# Mutating a helical minibinder against UPF0102 protein SCL_0513

The target was UPF0102 protein SCL_0513 from Pseudomonadota, possibly one domain of it, and the starting design was an 86-residue minibinder.

Target sequence: MRNPRDNLNRGREAEERACRHLQRQGLALTQRNYRSPFGEIDLVMQERNTLVFVEVRYRARPDFGSAAETVDTRKQARLRATAEHYRQNTPQASKKACRFDIVAITGDGEDGDFRWLRDVF

Starting binder: MEKNYEGLTEEDKKFIKKEFEKKVKQFKAYTILFLEKVKEIIERIKNEKNGKQKEENKEELIRTINLYKAGLKFFMEDVEEYKKSQ

Structure prediction before any mutation:
């Protein structure tokens, strides 16, 4: 077991790396770590007039196959409900199209590999 | 996927209980807000004379109810998971 502060720093670091990556691609950050009674969304971003709900996945080593690039059906359901909660409780959000993206990060440091999967469910 | 709860310390169980109590408070607050929102939407439907807007209000009511139903299902899953941890 490592220092809890180290684990917190890695989680924050991965989300920040994902956020910076997407901002360089033209997305604007709207909110971090949106919480509902049902779950959390790591990043809420916007591309033009589309809300982009982002799940950030981190792994230290490359994965064989695409398991890290999927979200199981139970988590998908909670993410969809949390996104709907956001849309119902944020002015003007219900009028925007929305999608779900995954940013998978492999490796540590600034030179880690990023895989951005758009509109995955 | 079912979690393995073998080997939980008494401190682990106390932490899990405290986190679950937060979820209960959260869901109670959400239920209160849901009931208030339903009441407000119903009043808008009753008072709206424009047919298109009235239909949009009815659709909003349906979405609001459906989200609450999903939330209740997720909360019941959390209750069952909590019971397994104790």
């Amino acid at each position: 077991m490592r220092n809890p502060r180290d684990n917190l720093n890695r989680g924050r670091e991965a989300e920040e790396r994902a956020c910076r990556h997407l901002q360089r691609q033209g997305l604007a950050l709207t909110q971090r770590n949106y919480r509902s009674p049902f779950g959390e969304i790591d990043l809420v971003m916007q591309e033009r007039n589309t809300l982009v709900f982002v799940e950030v996945r981190y792994r230290a080593r490359p994965d064989f196959g695409s398991a890290a690039e999927t979200v199981d059906t139970r988590k998908q359901a909670r993410l969809r409900a949390t996104a709907e909660h956001y849309r119902q409780n944020t002015p003007q959000a219900s009028k925007k199209a929305c999608r779900f993206d995954i940013v998978a990060i492999t490796g540590d440091g600034e030179d880690g590999d990023f895989r951005w999967l758009r509109d995955v469910f | 996927m079912e979690k393995n709860y073998e080997g939980l310390t008494e401190e682990d169980k106390k932490f899990i209980k405290k986190e679950f109590e937060k979820k209960v408070k959260q869901f109670k607050a959400y239920t209160i807000l849901f009931l208030e929102k339903v009441k407000e939407i119903i009043e808008r439907i009753k008072n709206e004379k424009n047919g298109k807007q009235k239909e949009e209000n009815k659709e909003e009511l349906i979405r609001t109810i459906n989200l609450y139903k999903a939330g209740l299902k997720f909360f019941m899953e959390d209750v069952e998971e909590y019971k397994k941890s104790q």

The binder laid two helices against a helical stretch of the target and the loop carrying target P37 and F38. From the binder's first helix, Y30 rested on that loop and K37 hydrogen-bonded to target Q88. From its second, L67 packed against target F38, A81, E84 and H85, while F74 covered target F38, A77, R78 and A81 and made a backbone hydrogen bond with R78. Binder E77 and D78 formed salt bridges with that same arginine.

All structures and effects here were computed, by comparing predicted interfaces, and none was measured. Mutations always refer to the binder, and the baseline is the best design up to that point.

## 1. F74V/D78E

F74V/D78E likely made a far poorer binder than the baseline. No reliable binding arrangement emerged. Valine probably could not cover the patch under the phenylalanine ring, and the longer glutamate may have been misaligned with target R78.

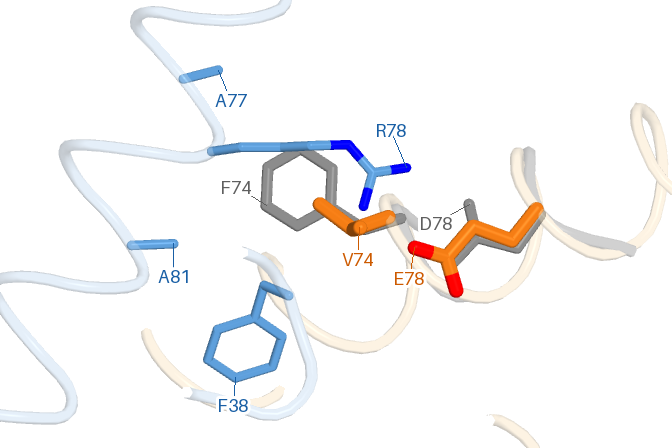
F74V/D78E laid onto the earlier pose near target F38, A77, R78 and A81, with old side chains gray, new ones orange and target residues blue. Here and below, any dashes link polar atoms that lie close in one sampled model; the text counts only contacts that most of the models share.

## 2. R63K/L67F

R63K/L67F was probably far looser than the baseline. Its placement was uncertain. R63 had only grazed target E84 and Q88, whereas L67 sat centrally, so a poorly fitting ring at 67 seemed the likelier cause, though the two were not separated.

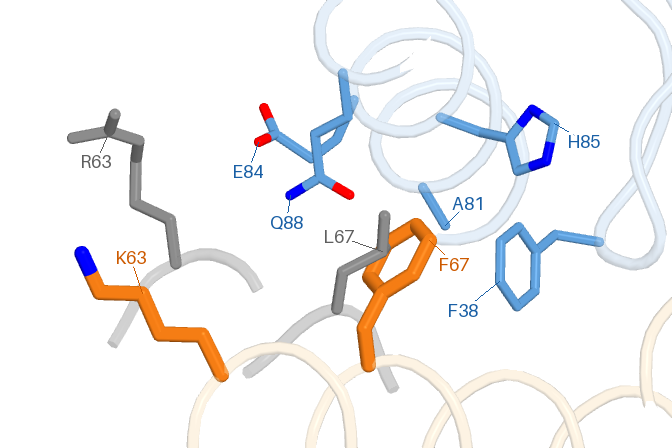
L67F and R63K with target F38, A81, E84, H85 and Q88.

## 3. L67V/D78G

The L67V/D78G form was predicted to grip the target far less tightly. It found no convincing position. Valine shortened the reach toward target F38 and H85, while glycine removed a charge partner for target R78 and tends to destabilize helices.

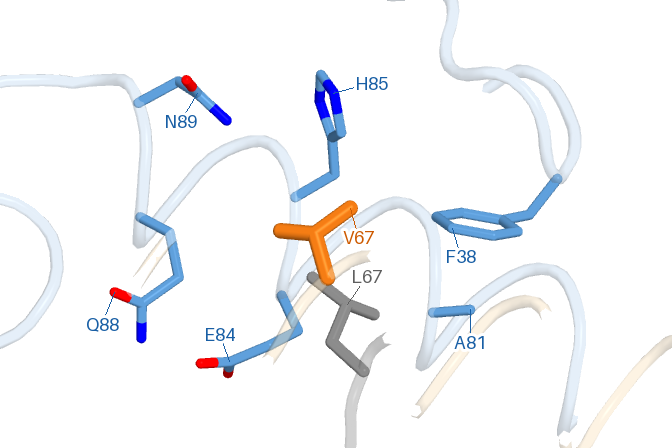
L67V with target F38, A81, E84, H85, Q88 and N89.

## 4. M1S/T64A

For M1S/T64A, we expected stronger binding than the baseline's. M1 had brushed target R74, and serine made no lasting contact. Position 64 just touched target Q88 both before and after, so the mutated residues' contacts did not explain the gain, although alanine suits a helix better than threonine.

This became the baseline. In it, binder R63 made a backbone hydrogen bond with target Q88, and binder L67 also reached that glutamine.

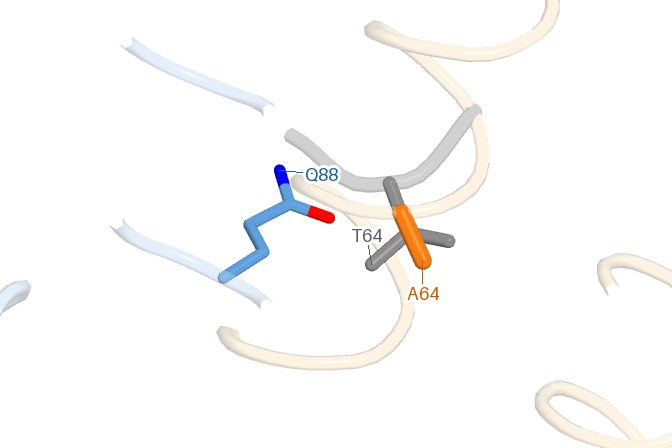
T64A beside target Q88.

## 5. Y30E/E77I

Y30E/E77I likely gave a much weaker binder. E30 kept the contact with target P37 and added a hydrogen bond to target H85, but lost the tyrosine's packing on F38. I77 merely grazed target R78, where glutamate had formed a salt bridge. The new hydrogen bond apparently could not make up for the losses.

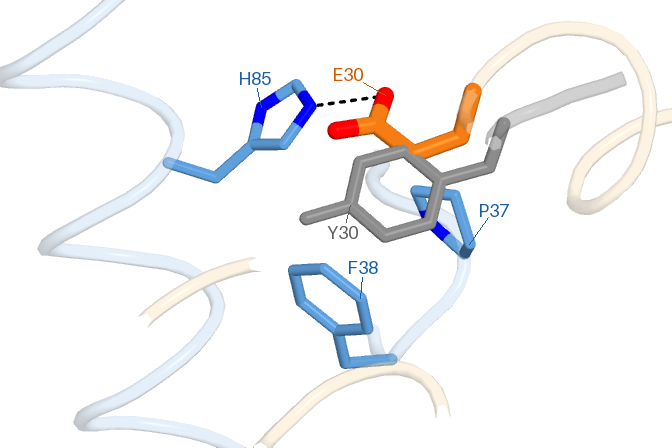
Y30E with target P37, F38 and H85.

## 6. R63L/F74L

R63L/F74L probably bound much more loosely than the baseline. The model could not place it with confidence. Leucine kept position 74 hydrophobic but lacked the broad, flat face that had met target F38 and R78. Replacing R63 may also have disturbed the bond with target Q88.

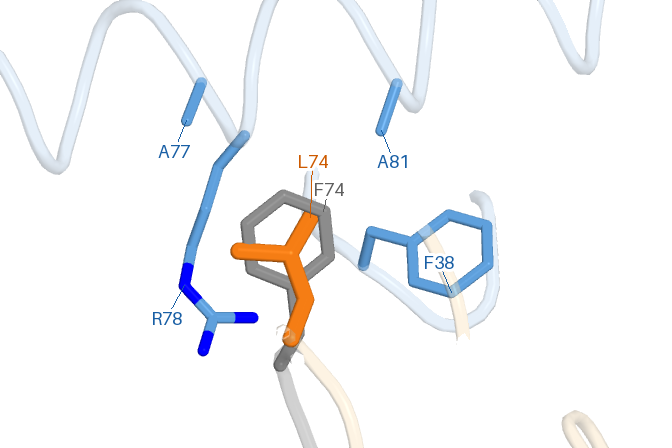
F74L with target F38, A77, R78 and A81.

## 7. L67W/D78E

The L67W/D78E form had a far weaker predicted grip. No dependable complex was obtained. Tryptophan may have been too bulky for the leucine's place between target F38 and the target helix. D78E preserved the charge, but again came with a change to a packing residue, leaving its own effect unknown.

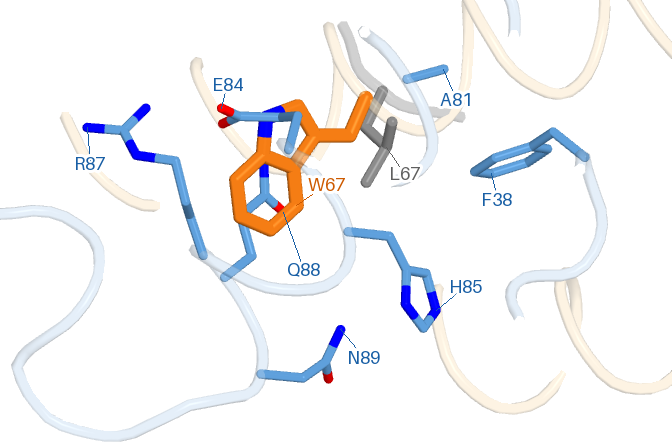
L67W laid onto the earlier pose, with target F38, A81, E84, H85, R87, Q88 and N89.

## 8. L67M/E77N

For L67M/E77N, we expected binding well below the baseline's. Its docking was unresolved. Methionine is close to leucine in size but unbranched and more flexible, so it may have packed less snugly. Neutral asparagine also could not keep the salt bridge to target R78.

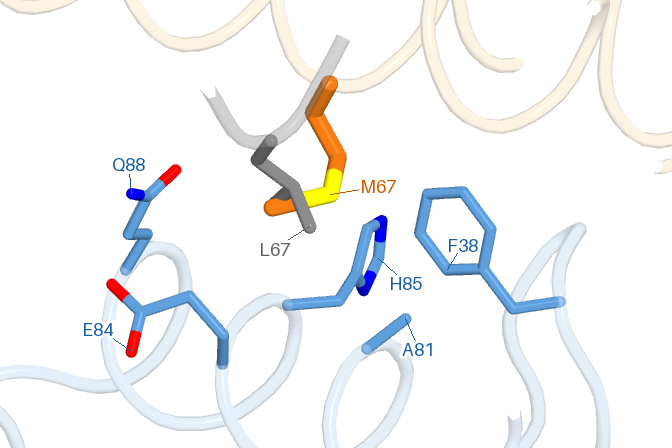
L67M with target F38, A81, E84, H85 and Q88.

## 9. K37Y/F74K

K37Y/F74K was likely a poorer binder than the baseline. It docked in a different orientation, with Y37 against target P37 and F38 instead of bonding to Q88, and K74 making no persistent contact. Lysine was a poor chemical match for the phenylalanine's nonpolar patch beside target R78, and the new tyrosine may have offered another way to cover the loop.

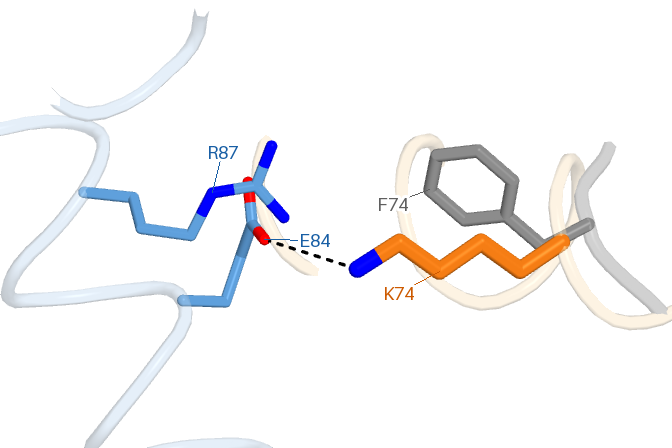
F74K with the old binder laid onto the new pose, near target E84 and R87.

## 10. Q26S/E81D

Q26S/E81D was probably tighter than the baseline. Q26 had made no regular contact, while S26 lightly touched target P37. E81 had only brushed target R74, but D81 formed a salt bridge with it. The shorter acid plausibly held its charge in a better place, though the serine may have contributed too. This became the baseline.

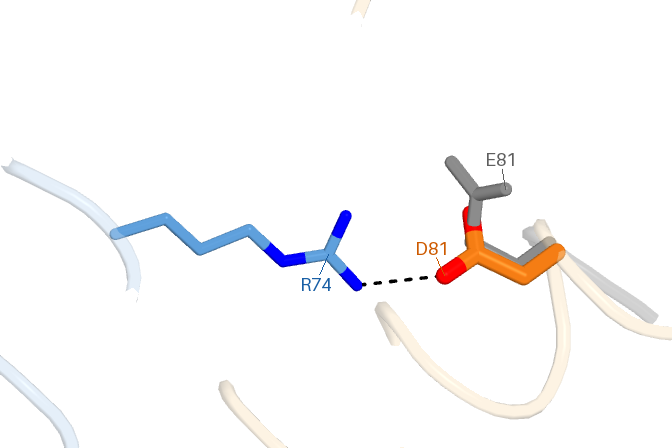
E81D beside target R74.

## 11. K28S/Y68K

The K28S/Y68K form was predicted to grip about as tightly as the baseline. Neither position engaged the target consistently, before or after. Elsewhere, binder Y30 gained packing on target H85 and binder K37 bonded to the backbone of target Q88, with no clear benefit. The baseline stayed.

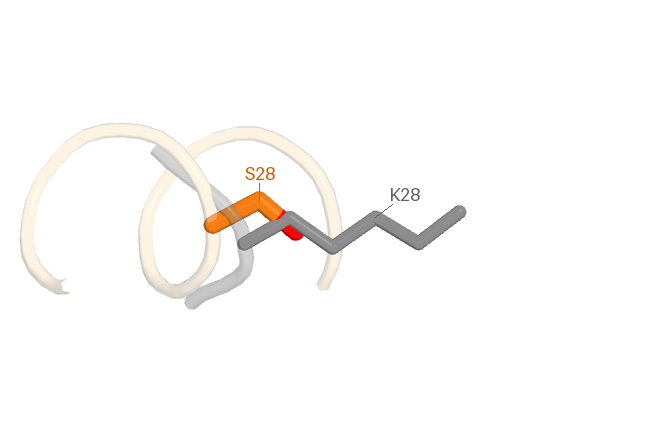
K28S, with no target residue close enough to draw.

## 12. F15E/Y68K

For F15E/Y68K, we expected binding on par with the baseline's. The same extra contacts appeared at binder Y30 and K37. Both mutations traded aromatics for charges at positions without stable target contacts, which probably explained the tolerance. The pair was not kept.

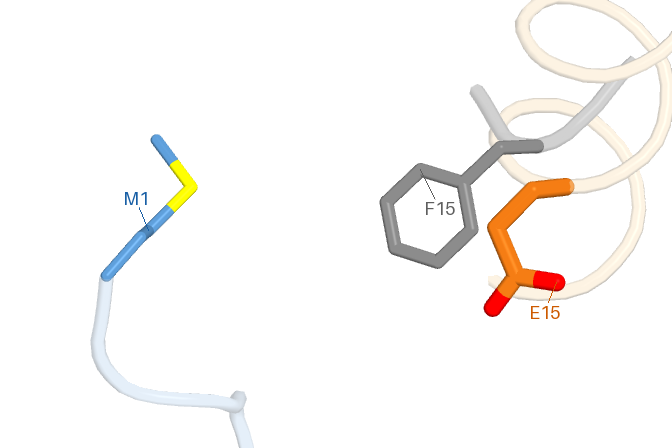
F15E with target M1.

## 13. F15P/A64V

F15P/A64V likely bound about as well as the baseline. Position 15 stayed out of the interface, and V64 skimmed target Q88 as alanine had. Binder K37 lost its hydrogen bond to Q88, suggesting that bond was dispensable here. The baseline was retained.

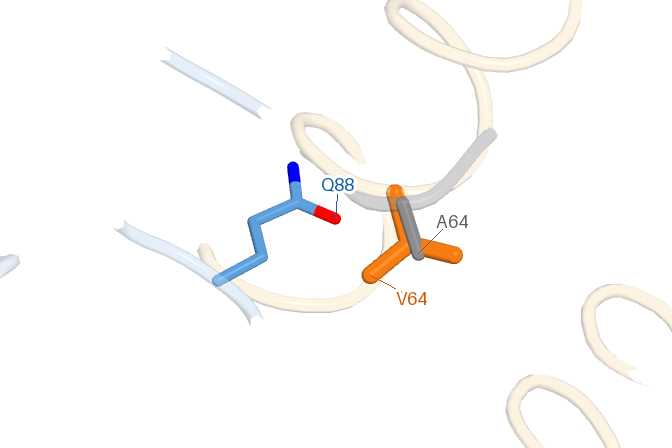
A64V beside target Q88.

## 14. L67F/D81L

L67F/D81L was probably far looser than the baseline. As with the earlier L67F variant, no trustworthy pose came out. The ring may have crowded the leucine's site, and L81 could not form a salt bridge with target R74.

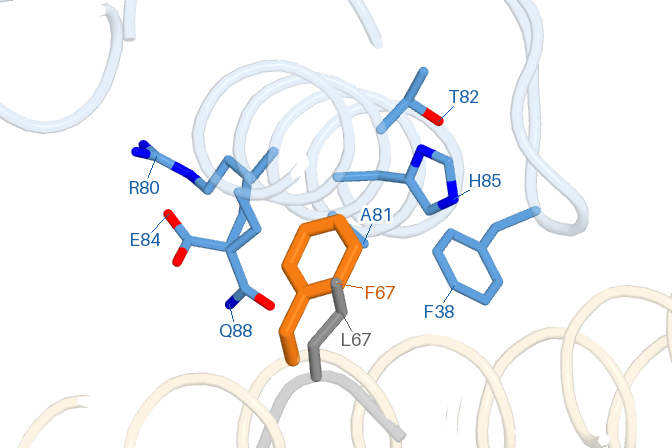
L67F laid onto the earlier pose, with target F38, R80, A81, T82, E84, H85 and Q88.

## 15. K37E/R63Q

The K37E/R63Q form was modelled as gripping far less tightly. It had no well-defined position on the target. Both original residues had hydrogen-bonded with target Q88. Removing their positive charges and adding an acid may also have been unfavorable near target E84.

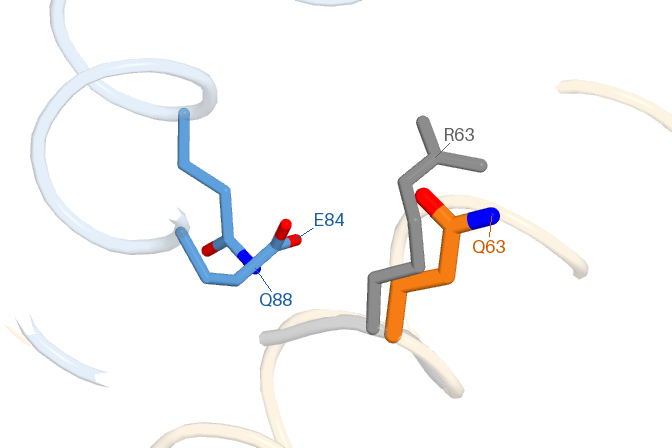
R63Q laid onto the earlier pose, with target E84 and Q88.

## 16. E2L/Y30P

For E2L/Y30P, we expected much weaker binding than the baseline's. The binder could not be positioned reliably. E2 had no sustained target contact, so suspicion fell on proline, which removed the ring covering target P37 and F38 and could have kinked the first helix.

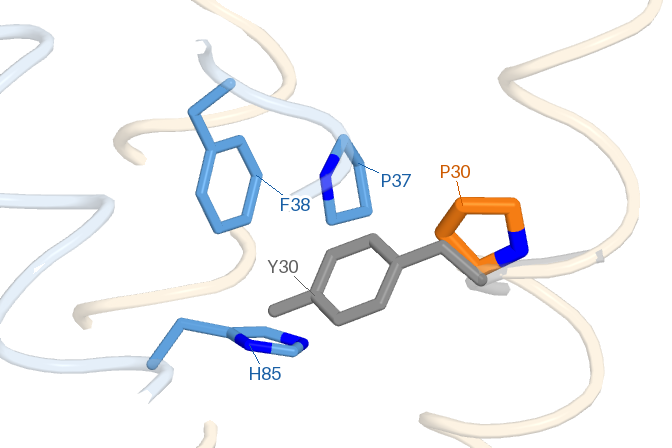
Y30P with target P37, F38 and H85.

## 17. R63F/L67I

R63F/L67I was likely a far poorer binder. No credible docking was found. Isoleucine matches leucine's size but branches nearer the backbone, which may have spoiled the fit against target F38 and A81. Phenylalanine also put a nonpolar ring where R63 had met polar target Q88.

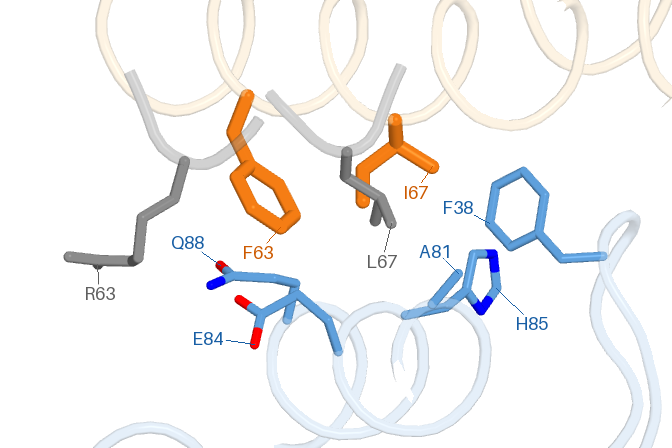
L67I and R63F with target F38, A81, E84, H85 and Q88.

## 18. R63K/F74I

R63K/F74I probably bound far more loosely than the baseline. Its pose was also uncertain. Like valine and leucine, isoleucine presumably could not replace the aromatic surface against target F38 and R78. Lysine kept the charge at 63, but its own effect remained unknown.

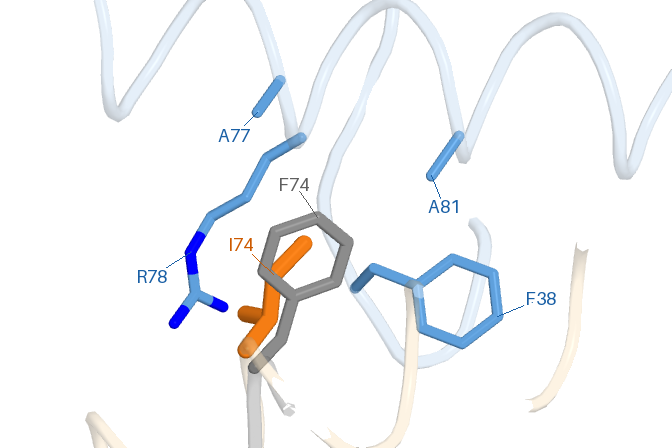
F74I laid onto the earlier pose, with target F38, A77, R78 and A81.

## The best design and what the predictions favored

Variant 10 was the best overall, carrying M1S/Q26S/T64A/E81D. Its interface was confidently modelled, and it was predicted to bind better than the start.

Final binder: SEKNYEGLTEEDKKFIKKEFEKKVKSFKAYTILFLEKVKEIIERIKNEKNGKQKEENKEELIRAINLYKAGLKFFMEDVEDYKKSQ

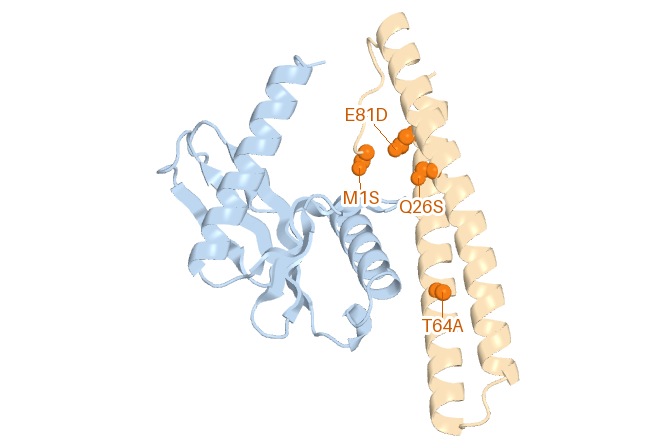
The final complex, with the target pale blue, the binder pale orange and side chains that differ from the start as orange spheres.

The predictions favored a hydrophobic center around target F38, with binder Y30 on the loop, L67 against target A81 and H85, and F74 over target A77 and R78. Every variant that altered one of these positions fared worse, even with similar side chains, although each also carried a second mutation.

Beside that center, they favored acids facing the target's arginines: binder D78 with R78, D81 with R74, and E77 with both. At the other end, they favored keeping basic K37 and R63 near target Q88. Binder positions 15, 28 and 68 were tolerant, and the gains came with smaller side chains at the margins. The changes to avoid, by these predictions, were reshaping L67, removing the rings at 30 or 74, and stripping charge from either end of the interface.